# Designing a minibinder against a DUF302 domain-containing protein

The target, a DUF302 domain-containing protein: MVDRITSAIEAGPFTLVTTVDHAASAADVGLELRPTTLLVFGNPAVGTLLMQSAQTTAIDLPQKLLVWEAADGTVNVSYNDPQYLAVRHGIEDRKEVLSKVSGALSSLVDAGRP

The starting binder: GVRVENPTSPRIRELAEEAARRLIGLDRVRASDDAGIYAGRNGLLFIRTVSLNSPRTIFEIIDADGNRANIVKED

Backbone model:
């Protein structure tokens, strides 16, 4: 599932900035964590429009998808809702950009489905 | 169906139930925009979680006092 989403990011207009394997990092210090992978990716053509409206948005960019396995074996993808980012940073004038970000995140999540 | 789970106050339960009613019948792309507008008046959409091996989507909301609830949508 992580590989499908990673491939979809690379096939799109995005740059995959980094991948954070939290379970591997936990193992490095002798702790156990179920699979927990953070995919960090963005498109500066989009992210800059948000930061121009509210520069503090940069603390939450690039966008991220968190792929994680719950105790019951379900595999989940979590992400910050773009409307949360808009409210947190006071973005009032980028509705179409935020809608495109929301659609892009949803499409990438769907690419991870079997 | 759409339901509210684990509200930490009666107020956040009411906000989540109103947002949940607006999620009925919406696809995933539009649901974020509409739910965010209603939660933004009375609370904030925070994290969206999609289960890859089930039809479940969870919208977590939080208000200014830090109270939380989950809105669970299952197609």
């Amino acid at each position: 599932m992580v590989d499908r989403i990673t491939s979809a990011i690379e096939a799109g207009p995005f740059t995959l900035v980094t991948t954070v394997d939290h379970a591997a990092s936990a193992a490095d210090v002798g702790l156990e964590l179920r699979p927990t992978t953070l995919l960090v990716f963005g498109n500066p053509a989009v992210g800059t429009l948000l930061m121009q409206s509210a520069q503090t948005t940069a603390i939450d960019l690039p966008q991220k998808l968190l792929v994680w396995e719950a105790a019951d074996g379900t595999v989940n993808v979590s992400y910050n809702d773009p409307q949360y980012l808009a409210v947190r940073h006071g973005i009032e004038d980028r509705k179409e950009v935020l809608s495109k970000v929301s659609g892009a995140l949803s499409s990438l999540v769907d690419a991870g489905r079997p | 169906g759409v339901r509210v789970e684990n509200p930490t106050s009666p107020r956040i339960r009411e906000l989540a139930e109103e947002a949940a009613r607006r999620l009925i019948g919406l696809d995933r792309v539009r649901a974020s925009d509409d739910a965010g507008i209603y939660a933004g008046r009375n609370g904030l959409l925070f994290i969206r979680t999609v289960s890859l091996n089930s039809p479940r989507t969870i919208f977590e909301i939080i208000d200014a006092d830090g109270n939380r609830a989950n809105i669970v949508k299952e197609d």

All structures and outcomes here are computed predictions, and none has been tested experimentally.

## V29A, L44F and T49S

What happens when the binder takes V29A in its second helix, L44F in a loop and T49S in its second strand? The mutant ranks worse than the starting design and cannot be placed reliably on the target. Originally, V29 rests on target G103, L44 on V87, and T49 on N76 while hydrogen bonding to S78. Trimming two side chains and enlarging another may spoil that fit, but their effects cannot be separated.

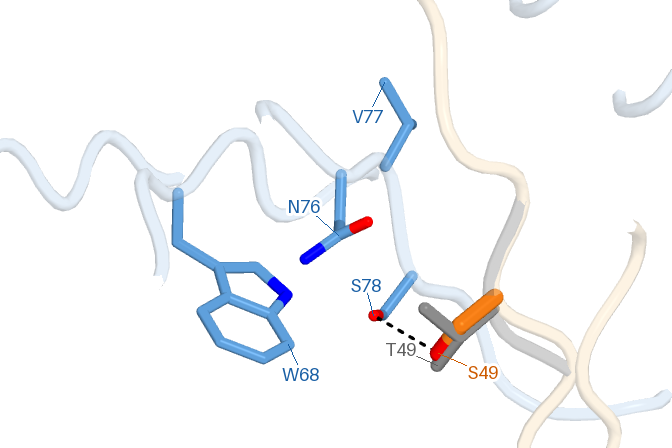
T49S near target W68, N76 and S78, with the old side chain gray, the new one orange and target residues blue. In every panel, a dashed line is a polar contact in that particular model; the text counts only contacts that most of the models share.

## S51N

How does S51N, at the end of the second strand, fare? It ranks better and becomes the working design. The backbone hydrogen bond to target R113 survives, and the longer asparagine adds a hydrogen bond to target T74, which binder N53 now also leans against. The extra reach probably helps secure this end of the strand.

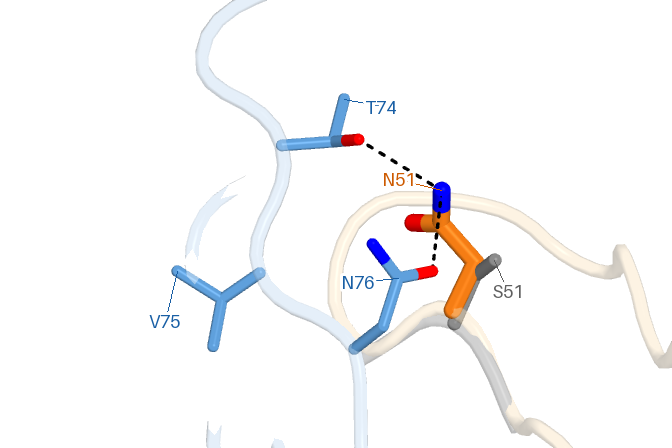
S51N beside target T74, V75 and N76.

## R21E, V29E and R30A

What comes of R21E in the first helix, with V29E and R30A in the second? The mutant ranks better, and all three substitutions are carried forward. V29 only grazed target S106, the arginines had no lasting target contact, and none of the replacements has one. The binder becomes more negative, but the contacts do not explain the gain.

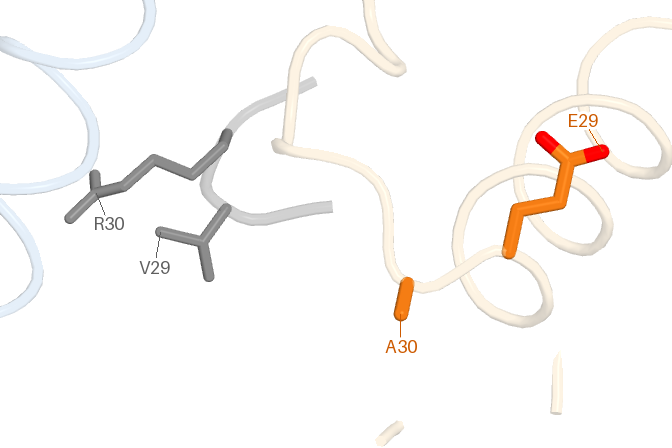
V29E and R30A, with the old binder overlaid on the new pose and no target residue near enough to draw.

## G40A

What does adding a methyl group in the second helix, through G40A, do? The design ranks far worse, and its placement becomes uncertain. G40 makes no persistent target contact, so no direct interaction explains the drop. Glycine may allow a tight fit or a backbone shape that alanine cannot.

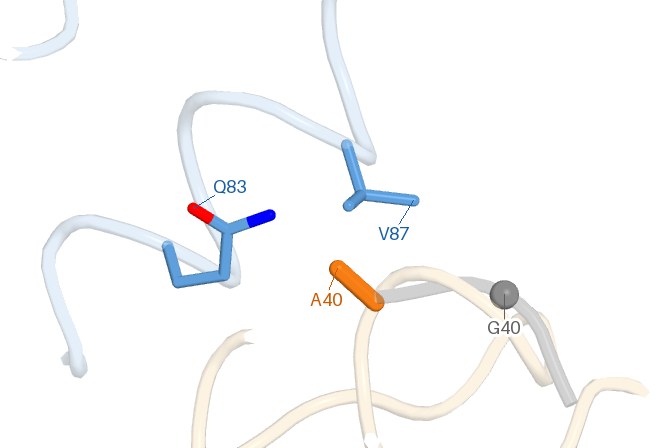
G40A overlaid on the earlier design's pose, near target Q83 and V87.

## R48A

How does the second strand respond to R48A? This mutant ranks far worse, with no dependable binding arrangement. R48 lies against target Y79 and pairs with its backbone, while forming a salt bridge with D81 and a hydrogen bond to S102. Alanine can make neither of those last two bonds, which plausibly matters in this version of the binder.

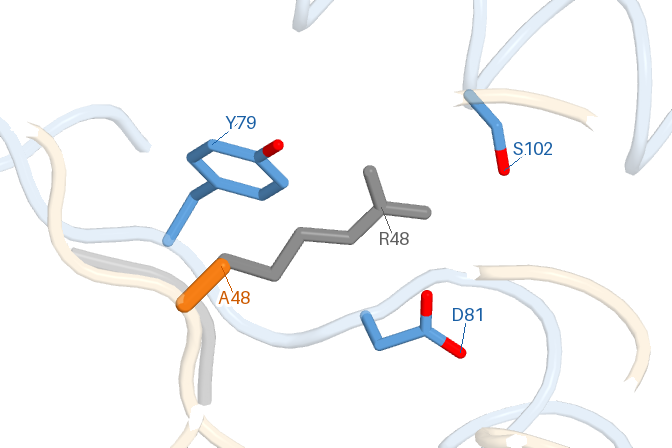
R48A with target Y79, D81 and S102.

## L45I, R48T and L52N

What follows from L45I and R48T in the strand, plus L52N in the next loop? The combination ranks far worse, and the binder shifts. I45, like the leucine, only brushes the target. T48 holds on to target Y79 but loses D81 and S102. N52 keeps its backbone pairing with target V75 but gives up the leucine's contacts with V77 and G112, perhaps because a polar amide suits that greasy patch poorly.

Elsewhere, binder R28 and S32 gain hydrogen bonds, while L44 leaves target V87, T49 leaves W68, and F46 loses its backbone bond to D81. No single substitution can be blamed.

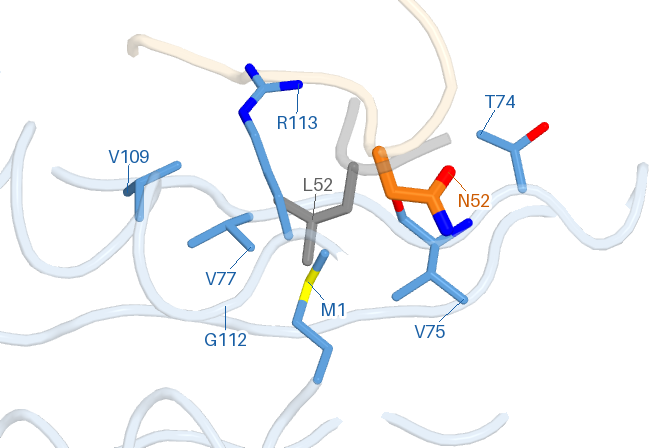
L52N among target M1, V75, V77 and G112.

## F46R, T49N and S54Q

Where do F46R and T49N in the strand, with S54Q in the loop, leave the design? It ranks far worse and finds no convincing pose. In the working design, F46 sits against target Y84, T49 touches W68 and N76 and hydrogen bonds to S78, and S54 has a backbone hydrogen bond with R113. Trading an aromatic ring for a charge is one possible cause among the three.

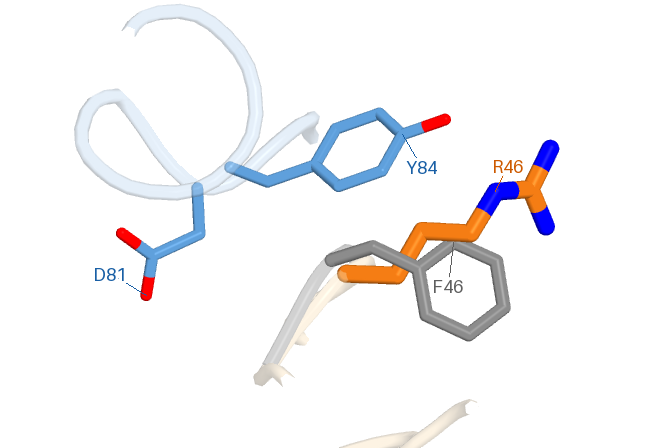
F46R next to target D81 and Y84.

## L45E and I47V

What is the effect of the strand substitutions L45E and I47V? Together they rank far worse, leaving the binder's position unresolved. L45 merely skims target D81 and Y84, and I47 skims S78 through D81. Such light contacts explain little, though the substitutions might disturb the binder's own packing.

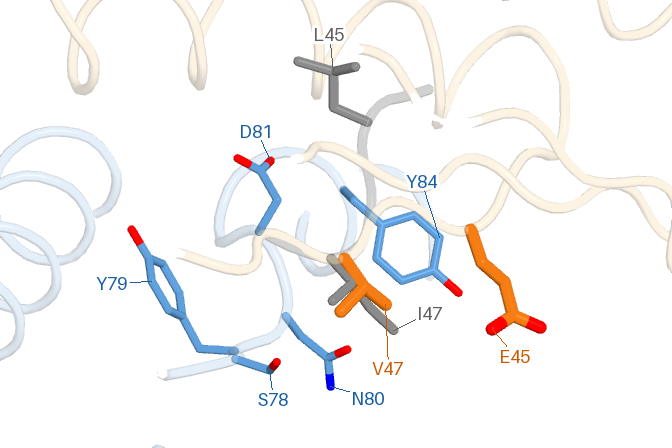
I47V and L45E alongside target S78 through D81 and Y84.

## L45D and R48A

How does R48A behave when paired with L45D? The pair ranks far better and becomes the working design. A48 retains the backbone pairing and contact with target Y79, without the arginine's bonds to D81 and S102, while D45 only grazes Y84. The binder shifts, and its R28 gains hydrogen bonds to target S106 and a salt bridge with D110. Binder L44 stops resting on target Y84 and V87, and F46 loses its backbone bond to D81.

Since R48A alone ranks far worse, L45D makes the difference when position 48 is alanine, possibly by favoring the new pose. L45D is not tested alone, so its value beside R48 is unknown.

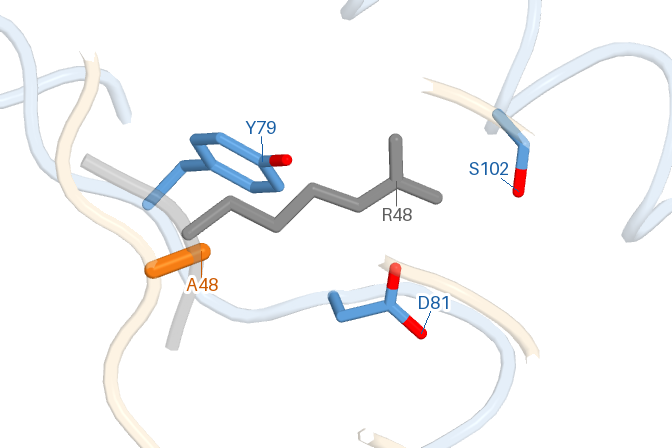
R48A near target Y79, D81 and S102.

## F46K

What does a lysine in the strand, F46K, bring? The mutant ranks far worse. K46 forms a salt bridge with target D81 and still touches Y84, to which binder D45 gains a hydrogen bond. However, binder A39 and L44 lose their hold on Y84, and D33 loses its backbone bond to D81. The phenylalanine ring seems to support neighboring contacts that the salt bridge cannot replace.

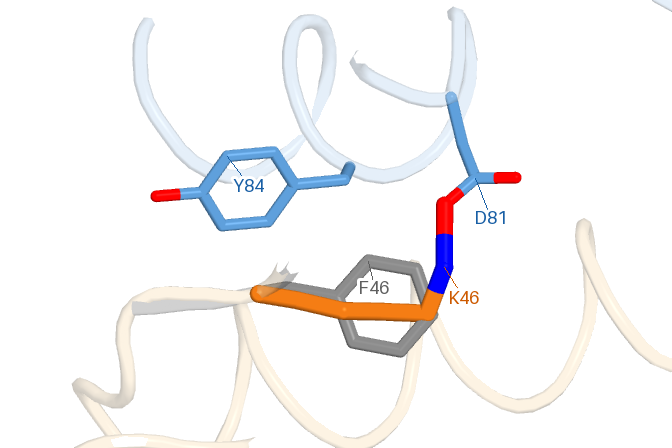
F46K with target D81 and Y84.

## D33W

How does the second helix take D33W? It ranks worse. D33 sits near the like charge of target D81, but has a backbone hydrogen bond with it and another hydrogen bond to S102. Tryptophan drops both and spreads over target Q83, K95, L98, S99 and S102. Binder E29 gains a bond to S102, while I37 loses target V87. The broader contact apparently fails to repay those losses.

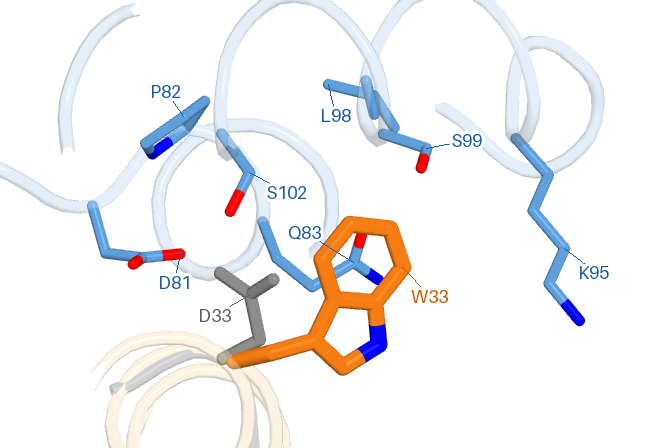
D33W among target D81, Q83, K95, L98, S99 and S102.

## I37V, A39V and N51W

What results from I37V and A39V in the helix, with N51W in the strand? The mutant ranks far worse, and no trustworthy complex emerges. Beforehand, I37 rests on target Q83 and V87, A39 fits against Y84, and N51 has a backbone bond with R113. Less reach at 37 or more bulk at 39 or 51 could each be responsible.

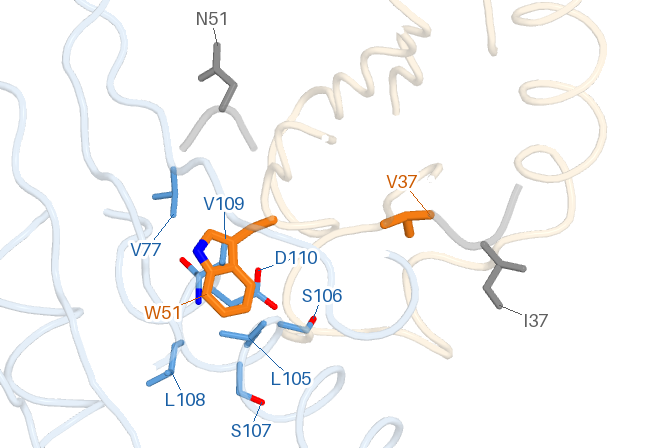
N51W and I37V overlaid on the earlier design's pose, with target V77 and L105 through D110.

## I37M, A39E and N53F

And what of I37M and A39E, combined with N53F in the loop? These also rank far worse, without a settled pose. The helix substitutions put a flexible chain where I37 met target Q83 and V87, and a charge where A39 met Y84. N53 touches target T74 and hydrogen bonds to the V75 backbone, which a phenylalanine side chain cannot do. Any of these could contribute.

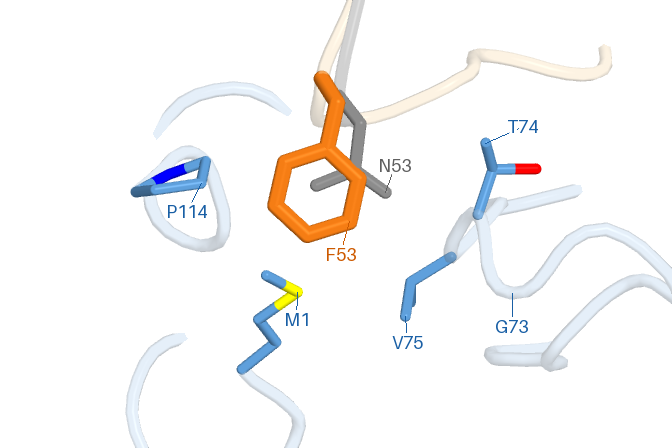
N53F near target M1, T74, V75 and P114.

## D45P

What does D45P do at the start of the strand? It ranks far worse. Both residues only brush target Y84, yet with proline, binder A39 loses its contact with Y84 and L44 loses its backbone bond to it. Proline's rigid ring and missing amide hydrogen may distort the local backbone.

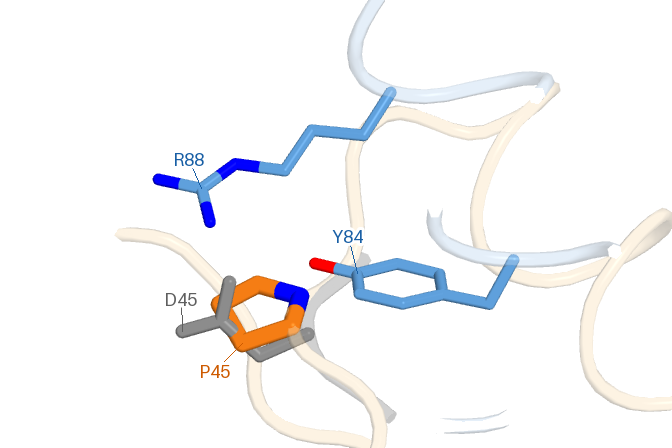
D45P beside target Y84 and R88.

## E29F, T49Y and L52F

How do three aromatic substitutions, E29F, T49Y and L52F, compare with the working design? They rank far worse, and the docking becomes unreliable. Since the pose shifted, E29 has lain against target S102 and S106, hydrogen bonding to the G103 backbone. T49 bonds to target S78, and L52 nestles among V75, V77 and G112. Large rings may crowd one or more of these sites.

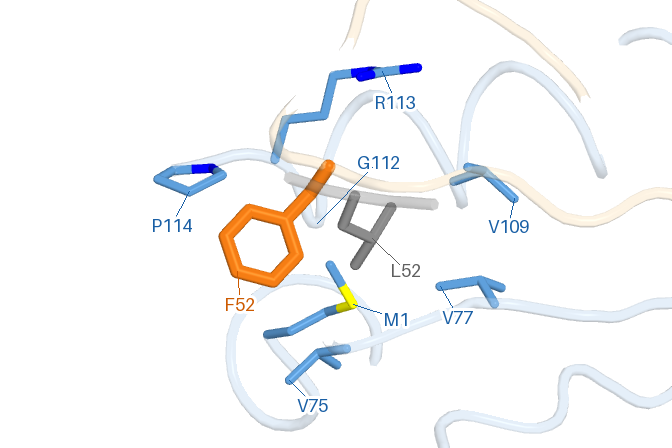
L52F among target V75, V77, V109 and G112.

## D33K, A39V and F46L

What happens with D33K and A39V in the helix and F46L in the strand? The result ranks far worse, with no credible placement. Lysine might seem a good partner for target D81, but it replaces an aspartate that hydrogen bonds to S102. The other substitutions reshape two side chains that meet target Y84, so the charge reversal cannot be judged separately.

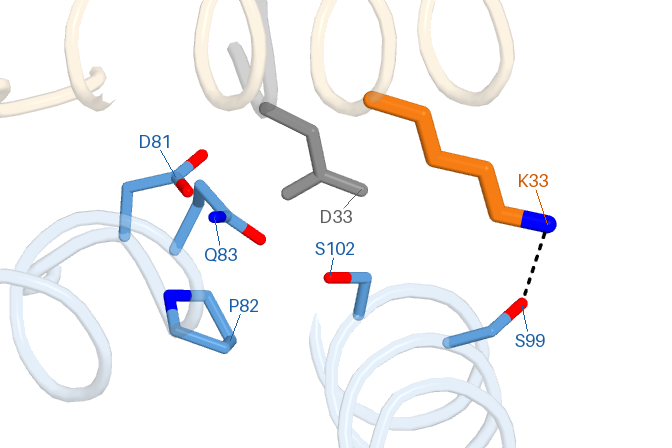
D33K near target D81, Q83 and S102.

## E29Q and T49E

How do E29Q in the helix and T49E in the strand fare? The pair ranks worse. Q29 stays against target S102 and S106, exchanging the hydrogen bond to G103 for bonds to Y79 and D81. E49 still touches target W68 and N76 but loses the threonine's bond to S78. That loss may matter, though neither substitution is tested alone.

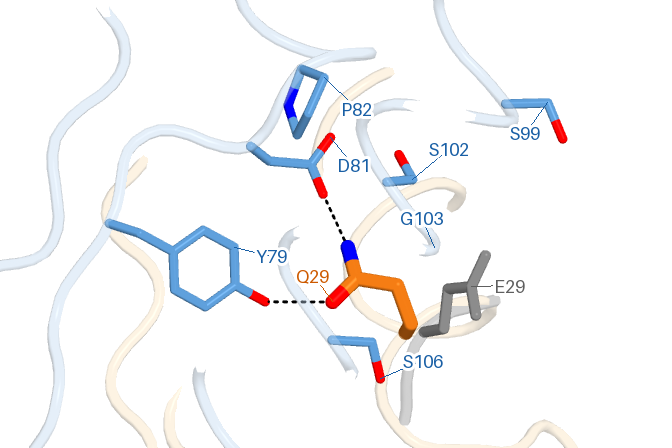
E29Q with target Y79, D81, S102, G103 and S106.

## R41A

What changes with R41A in the second helix? The mutant ranks about the same, and the working design keeps R41. Arginine and alanine both just graze target V87, suggesting that the long charged side chain adds little.

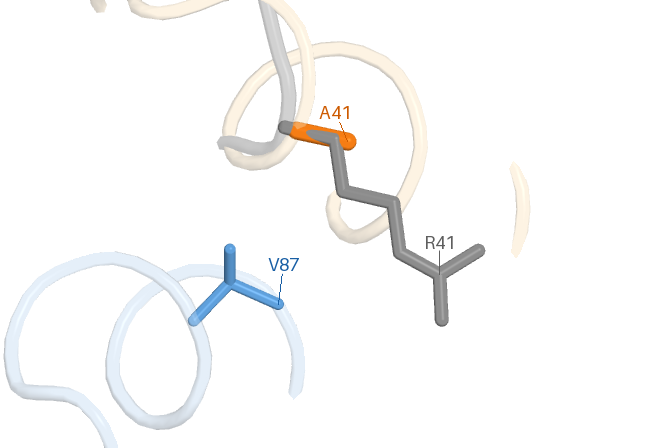
R41A beside target V87.

## R28I and L44R

What is the outcome of R28I in the helix with L44R in the loop? The mutant ranks far worse, and its pose is left in doubt. R28 hydrogen bonds to target S106 and forms a salt bridge with D110, despite the nearby positive R113. An isoleucine side chain can do neither, though L44R may also disturb the loop's backbone bond to target Y84.

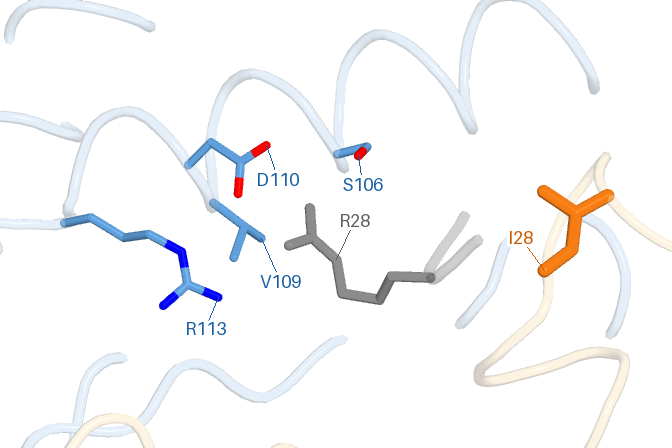
R28I overlaid on the earlier design's pose, near target S106, D110 and R113.

## What this target wants from a binder

The best design carries R21E, V29E, R30A, L45D, R48A and S51N. It ranks far better than the start, and its interface is predicted with confidence.

Its sequence: GVRVENPTSPRIRELAEEAAERLIGLDREAASDDAGIYAGRNGLDFIATVNLNSPRTIFEIIDADGNRANIVKED

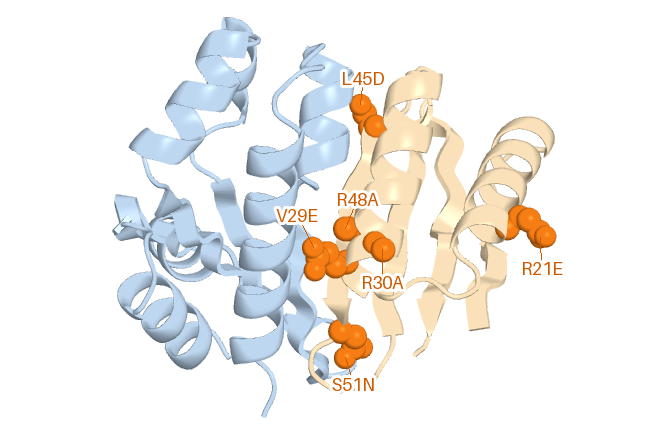
The final complex, with the target pale blue, the binder pale orange and the side chains that differ from the start as orange spheres.

The predictions favor a binder strand whose backbone pairs with the target's, through A48 to Y79, V50 to V77 and L52 to V75. Along it, they favor aromatic F46 against target Y84, a small hydroxyl-bearing T49 for S78, and aliphatic V50 and L52 near V109 and V77. Asparagine is preferred to serine at binder position 51, and alanine at 48 is favored only together with D45.

On the binder's helix, the favored design uses positive R28 for target S106 and D110, polar E29, S32 and D33 for hydrogen bonds around G103, Y79, D81 and S102, and nonpolar I37 and A39 against V87 and Y84. Several of these preferences rest on modelled contacts and combined substitutions, so they are tentative. Position 41 tolerates alanine.

The clearest substitutions to avoid, each tested alone, are G40A, D45P, F46K, D33W and R48A without L45D. In these predictions, an added salt bridge or a larger contact surface does not pay when neighboring contacts are lost.